# Nanobody substitutions against an insulin receptor substrate 1 PH domain

The target is the PH domain of insulin receptor substrate 1 from *Drosophila ananassae*.

Target sequence: GMVLSGYHKKLKTMKKKFFVLYEETSINQARLEYYDTEKKFLQRAEPKRVIYLKDCFNINRRLDTKHRFVIVLSSREGGFGIVLESENDLRKWLDKLLLLQR

Starting nanobody, numbered sequentially along the chain: EVQLVESGGGVVQPGGSLRLSCAASGFILSENLMYWYRQAAGIERELIASILNSGEIYYVDSVKGRFTISRDNSENTMYLQMNSLRAEDTGLYYCARELGSRSRSSSSSSDPNVYWGQGTLVTVSS

Predicted complex (target, then binder):
């Protein structure tokens, strides 16, 4: 089921999106989704994007950007970056992403 | 075993009130995204209210200001207080638990990503 949710910014556009992280279940794979807003998520709208963690070969904190708290998920389709609000937020999300990737 | 049991439906005059209950077992209700849906005859189920584990709440416009979703975590129960009922509110009311993925075909009653109760009937008629 759902293990984390919250607003973060997409690194490429700096647009604020509502992110939801799901752990694997018998019917669903572990994945990161985002929505335009929390309201869209609560309305049960379709996610704007779904990133399956099994498709990611690397999930890392990035230090070579002007933003201090960045995670990048790397897949064959390219990199997807998230800008978080604090060290605590980054640690919470990165730890969970790495756990669910395994 | 996961169960959702709705109750509190009945027959009521226009302008009346009803309080629906959704008793959950097999999971912690307050840690989940939970919904109320309704279904009028011949129409697909309609999402009418949502409550997130954080306590954030959504209502569709047609019920906003008249219906109130709430929960009692000690009873593992969700409620829908329905005031100022109208004939168009008649239908079968379901509580539902979000299980995950949402696809274009996930809006039907057979969606494996939503766990449904059996529903409770609300009839608003003069």
């Amino acid at each position: 089921g759902m293990v984390l949710s919250g607003y973060h910014k997409k690194l490429k556009t700096m647009k604020k999106k509502f992110f939801v992280l799901y752990e694997e279940t018998s019917i669903n794979q572990a994945r990161l989704e985002y929505y335009d807003t929390e309201k869209k998520f609560l309305q049960r709208a379709e996610p704007k994007r779904v990133i399956y963690l099994k498709d990611c070969f690397n999930i890392n904190r990035r230090l070579d950007t002007k933003h201090r708290f960045v995670i990048v998920l790397s897949s064959r389709e390219g990199g997807f970056g998230i800008v978080l609000e604090s060290e605590n937020d980054l640690r919470k999300w990165l730890d969970k992403l790495l756990l669910l990737q395994r | 075993e996961v169960q959702l049991v709705e109750s509190g439906g009945g027959v009521v005059q226009p302008g009346g009130s009803l309080r629906l209950s959704c008793a959950a077992s097999g999971f912690i209700l307050s840690e989940n995204l939970m919904y109320w849906y309704r279904q009028a005859a011949g129409i697909e189920r309609e999402l009418i209210a949502s409550i997130l584990n954080s306590g954030e709440i959504y209502y569709v416009d047609s019920v906003k200001g008249r219906f109130t979703i709430s929960r009692d975590n000690s009873e593992n129960t969700m409620y829908l207080q329905m005031n100022s009922l109208r004939a168009e509110d008649t239908g079968l009311y379901y509580c539902a638990r979000e299980l995950g993925s949402r696809s274009r075909s996930s809006s039907s009653s057979s969606d494996p990503n939503v766990y449904w109760g059996q529903g409770t009937l609300v009839t608003v008629s003069s």

All structures and changes in binding described here are computed predictions, not laboratory measurements.

## CDR2 and CDR3

What does Glu56→Gly/Arg102→Pro do to the starting nanobody? Glu56, in CDR2, lies against the target's like-charged Glu38. Arg102, in CDR3, touches target Tyr35, Phe41 and like-charged Arg44, and hydrogen-bonds to the backbone of Phe41 and Ala45.

Prediction: The modelled interface improves, and this mutant becomes the template, the design on which further substitutions are made. Gly56 only grazes the target, while Pro102 rests on target Asn28 and Arg31, both now hydrogen-bonded to the backbone of binder Gly100. Relief of two charge repulsions may explain the gain, although binder Arg104 now approaches target Arg44.

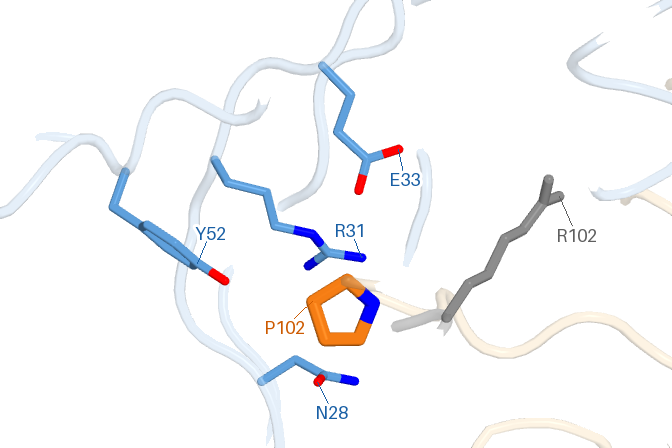
Arg102→Pro near target Asn28, Arg31 and Glu33, with the old binder laid onto the new pose (old side chain gray, new orange, target residues blue). Here and below, any dashes link polar atoms that lie close in one sampled model; a bond that most other predictions lack is treated as absent in the text.

What follows from Gly56→Arg/Ser101→Arg? Gly56 skims target Glu38 and Leu42, and Ser101, in CDR3, brushes target Arg31, Glu33 and Arg44.

Prediction: This mutant is far less likely to bind, by the model, and has no reliable placement. Arg101 may be repelled by the two target arginines, though added bulk at either position could also matter.

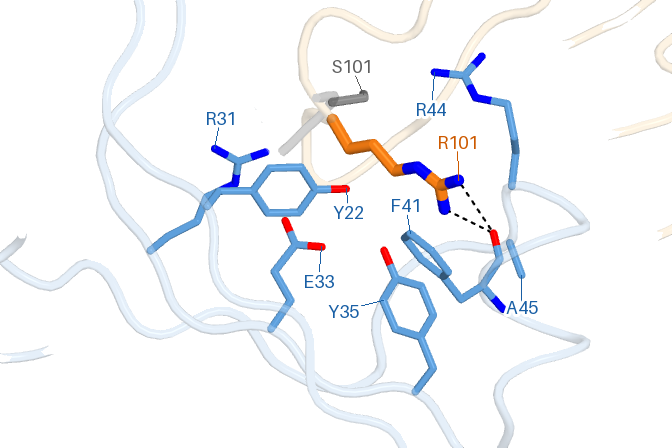
Ser101→Arg among target residues including Arg31, Glu33 and Arg44.

## Around target Phe41 and Arg44

How does Tyr35→Trp/Pro102→Trp fare? The binder's Tyr35, in CDR1, leans on target Arg44 and hydrogen-bonds to it, while Pro102 contacts target Asn28 and Arg31.

Prediction: The pair is predicted to be severely damaging, leaving no trustworthy contacts to inspect. Tryptophan lacks tyrosine's hydroxyl, and two large rings may be hard to accommodate.

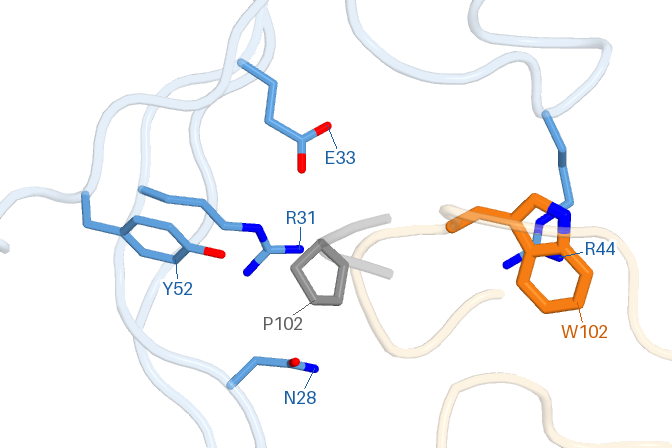
Pro102→Trp laid onto the template's pose, near target Asn28, Arg31 and Arg44.

What about Ser54→Glu/Glu98→Tyr? Ser54, in CDR2, scarcely reaches target Glu38, while Glu98, in CDR3, forms a salt bridge with target Arg44.

Prediction: The modelled interface deteriorates sharply. Glu54 finds no lasting partner, and Tyr98 lies against Arg44 without complementing its charge. That arginine trades a hydrogen bond with binder Tyr35 for one with binder Tyr37, and the binder's Ser50 and Leu52 lose their packing against target Leu42. The lost charge pair and looser packing probably contribute.

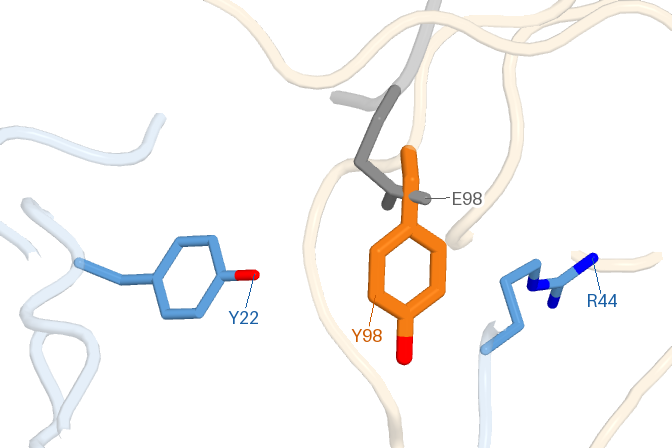
Glu98→Tyr beside target Tyr22 and Arg44.

What happens with Leu33→Trp/Val114→Leu? Leu33, in CDR1, sits against Phe41 on a target helix, and Val114, in CDR3, just reaches target Arg44.

Prediction: These substitutions are predicted to weaken binding greatly, and no dependable complex emerges. Tryptophan may overfill the space beside Phe41, but its effect cannot be separated from that of Leu114.

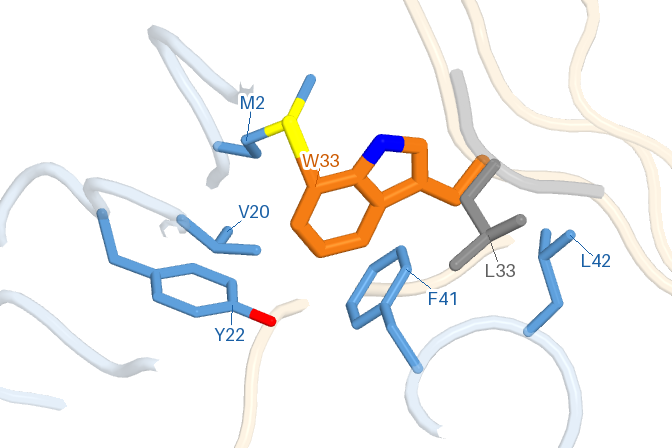
Leu33→Trp with target Met2, Tyr22, Phe41 and Leu42.

Where does Glu98→His/Pro102→Tyr lead? Glu98 pairs with target Arg44, and Pro102 lies on target Asn28 and Arg31.

Prediction: By the model, binding becomes much less likely, and the nanobody's position is uncertain. Histidine cannot supply glutamate's negative charge, and tyrosine may crowd or reshape the loop.

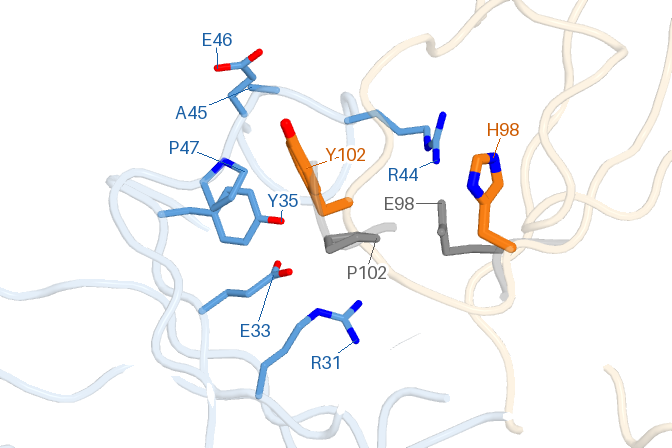
Pro102→Tyr/Glu98→His laid onto the template's pose, near target Arg31, Glu33 and Arg44.

## Toward target Asn28 and Met2

What would you expect of Ser54→Tyr/Asn113→Thr? Ser54 has marginal contact with target Glu38, and Asn113, in CDR3, hydrogen-bonds to target Asn28.

Prediction: The combination is predicted to impair binding. Tyr54 makes no consistent contact, Thr113 bonds to target Arg44 instead, and binder Pro102 loses its packing against Asn28. A looser hold on the Asn28 loop is a plausible cause.

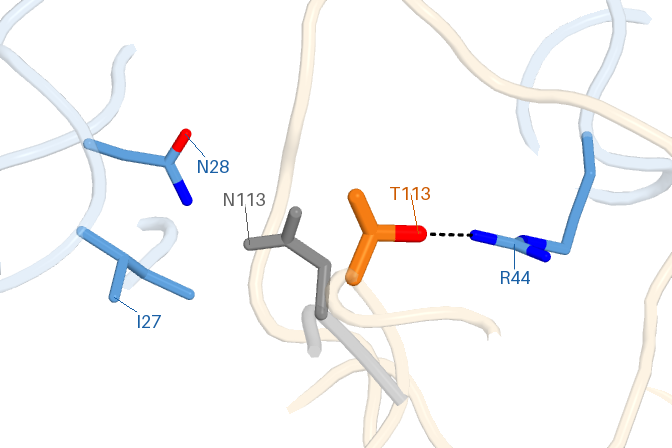
Asn113→Thr with target Ile27, Asn28 and Arg44.

How does Asn53→Leu/Glu98→Asp compare with the template? Asn53, in CDR2, lightly touches target Met2, while Glu98 makes its salt bridge with target Arg44.

Prediction: The mutant is less likely to bind, by the model. Yet Leu53 settles against Met2 and Asp98 keeps the salt bridge, so the contacts do not explain the decline.

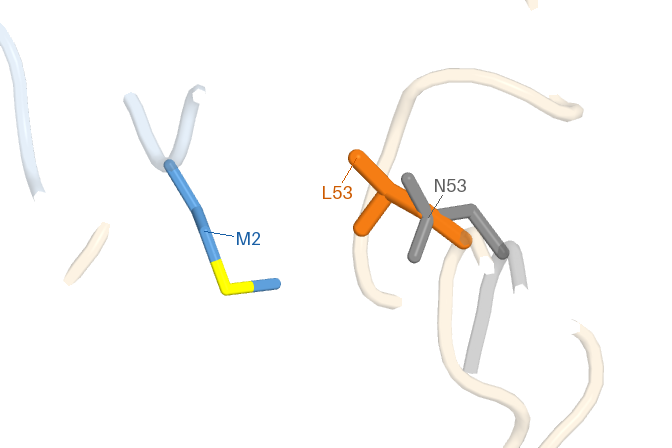
Asn53→Leu next to target Met2.

## The target's Arg44 loop and adjoining helix

What comes of Pro102→Ser/Arg104→Ser? Pro102 meets target Asn28 and Arg31. Arg104, also in CDR3, runs along target Arg44, Ala45 and Glu46, bringing two positive charges together.

Prediction: The pair is predicted to strengthen binding greatly, and this mutant becomes the template. Ser102 lies against Arg44, and Ser104 makes a backbone-to-backbone hydrogen bond with it. Binder Glu98 exchanges its salt bridge for a hydrogen bond to target Tyr22. Removing the repulsion may let CDR3 settle against the target loop, though neither substitution is tested alone.

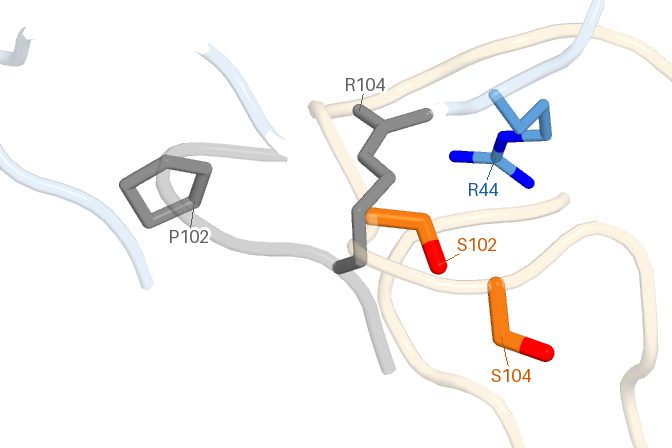
Arg104→Ser/Pro102→Ser at target Arg44, with the old binder laid onto the new pose.

What is the effect of Leu52→Tyr/Ser101→Gly? Leu52, in CDR2, contacts target Met2, Glu38 and Leu42. Ser101 now touches target Tyr22 and hydrogen-bonds to target Arg31 and Glu33.

Prediction: Binding is predicted to be badly impaired, with no convincing arrangement of the two proteins. Glycine removes a hydroxyl and adds flexibility, while tyrosine may be too large beside the helix. Either could be responsible.

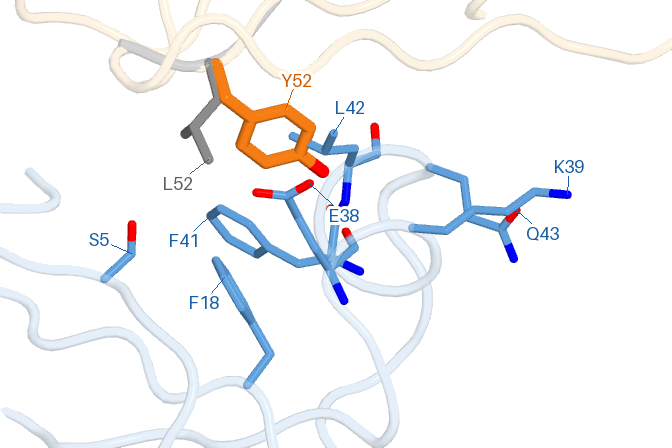
Leu52→Tyr laid onto the template's pose, near target Glu38, Phe41 and Leu42.

And Gly56→Ser/Ser102→Pro? Gly56 makes only glancing contact with target Glu38 and Leu42, and Ser102 rests on target Arg44.

Prediction: The change is predicted to be advantageous, and the template takes on both substitutions. Ser56 hydrogen-bonds to Glu38, and Pro102 now lies along target Arg44, Ala45 and Glu46. A small hydrogen-bond donor suits an acidic neighbour, and proline may steady CDR3. Proline's return also suggests that replacing Arg104 mattered in the previous gain.

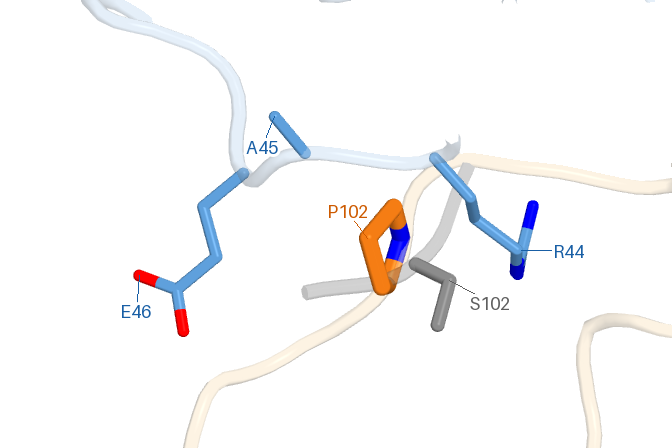
Ser102→Pro alongside target Arg44, Ala45 and Glu46.

## Around target Tyr22 and Arg44

Which way does Glu98→Gln/Ser104→Val go? Glu98 presses against target Tyr22 and hydrogen-bonds to it, whereas Ser104 now hardly reaches target Glu46.

Prediction: The modelled interface deteriorates. Gln98 keeps the hydrogen bond but not the packing, Val104 stays peripheral, and binder Pro102 loses contact with target Ala45 and Glu46. This thinner packing may account for the loss.

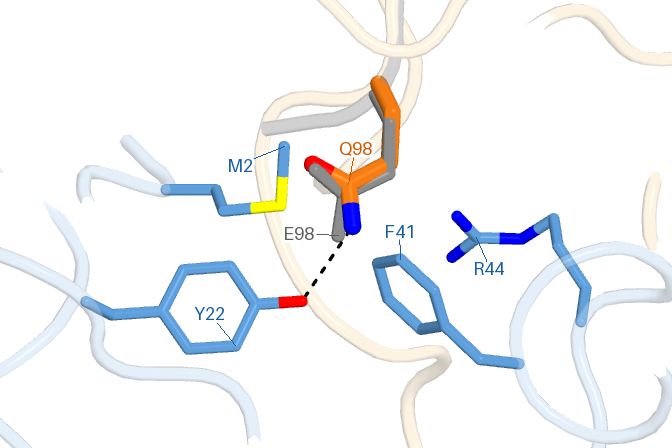
Glu98→Gln with target Met2, Tyr22, Phe41 and Arg44.

What should we make of Glu31→Asp/Tyr35→Gln, both in CDR1? Glu31 grazes target Met2, and Tyr35 both lies against target Arg44 and hydrogen-bonds to it.

Prediction: The mutant is much less likely to bind, by the model, and cannot be placed with confidence. Loss of the aromatic ring beside Arg44 seems the likelier cause, although Asp31 may contribute.

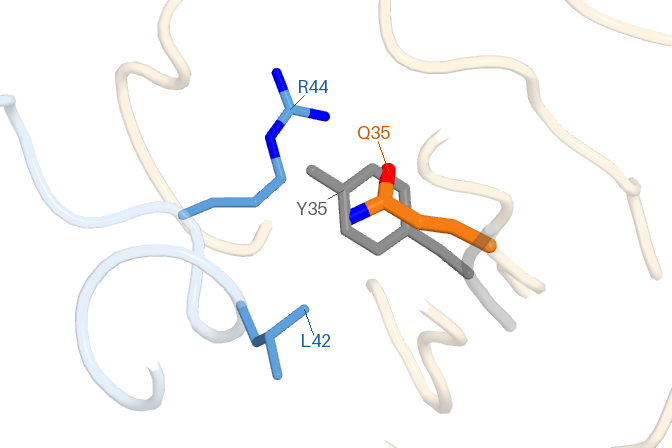
Tyr35→Gln near target Leu42 and Arg44.

How does the template respond to Glu98→Val/Ser101→Ile? Glu98 engages target Tyr22, while Ser101 hydrogen-bonds to target Glu33 and touches target Pro47.

Prediction: The substitutions are predicted to be highly damaging, and the binding geometry is unresolved. Neither branched, nonpolar side chain can hydrogen-bond, which probably suits this polar patch poorly.

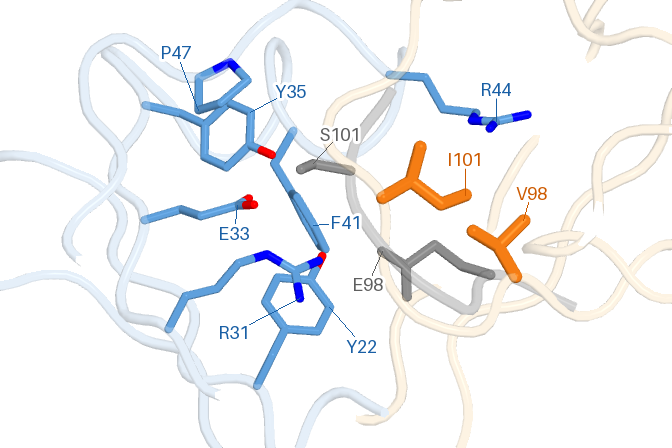
Ser101→Ile/Glu98→Val with target Tyr22, Glu33, Arg44 and Pro47.

## Target Leu42, Met2 and Arg44

What results from Ser50→Met/Asn53→Met? Ser50, in CDR2, nestles against target Leu42 and hydrogen-bonds to its backbone. Asn53 merely brushes target Met2.

Prediction: Binding is predicted to weaken drastically, with no credible pose. Methionine at position 50 would forfeit the hydroxyl and might push the helix away, though the part played by Met53 is unknown.

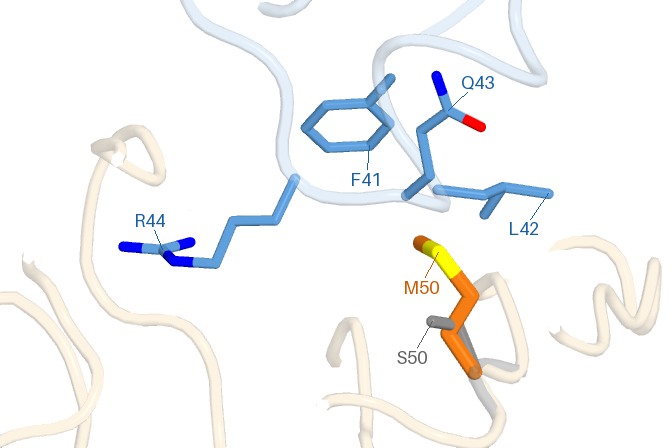
Ser50→Met laid onto the template's pose, beside target Phe41, Leu42, Gln43 and Arg44.

What does Asn32→Leu/Asp111→Glu bring? Asn32, in CDR1, has no stable target contact, and Asp111, in CDR3, forms a salt bridge with target Arg44.

Prediction: The pair is predicted to be tolerated, with essentially no change, so the template stays as it is. Leu32 only skims target Met2, and Glu111 preserves the salt bridge, suggesting that either acid can serve here.

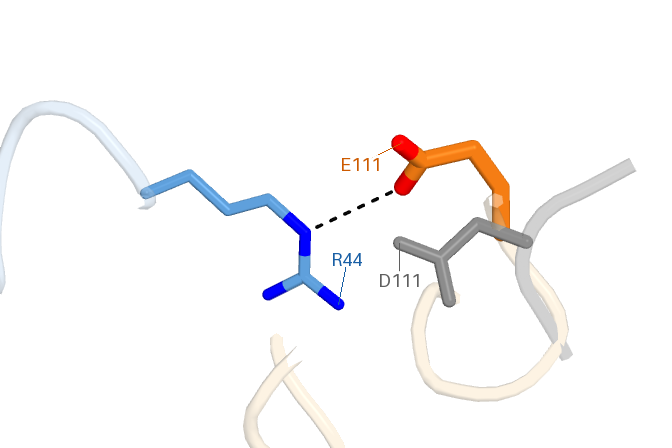
Asp111→Glu beside target Arg44.

## The whole interface

The best design carries Glu56→Ser/Arg102→Pro/Arg104→Ser and, by the model, is far more likely to bind than the start, with a confidently predicted interface.

Final sequence: EVQLVESGGGVVQPGGSLRLSCAASGFILSENLMYWYRQAAGIERELIASILNSGSIYYVDSVKGRFTISRDNSENTMYLQMNSLRAEDTGLYYCARELGSPSSSSSSSSDPNVYWGQGTLVTVSS

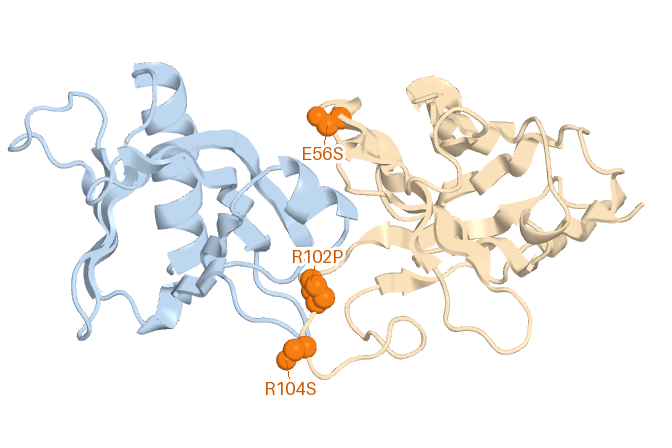
The final complex, with the target pale blue, the binder pale orange and the side chains that differ from the start as orange spheres.

The predictions favor a binder that surrounds target Arg44 with Tyr35, Pro102 and an acid at position 111. Along the target helix, they favor keeping binder Leu33, Leu52 and a small Ser50, with serine at 56 facing target Glu38. Binder Leu47 and Tyr58 also cover this helix, but are untested.

In CDR3, they favor Glu98 for target Tyr22, Ser101 for target Glu33, Asn113 for target Asn28, and a small, neutral serine at 104. Because substitutions come in pairs, these individual preferences are inferences. Overall, the predictions argue against like charges near target Glu38 or Arg44, bulkier side chains against the helix, and giving up CDR3's hydrogen-bonding groups.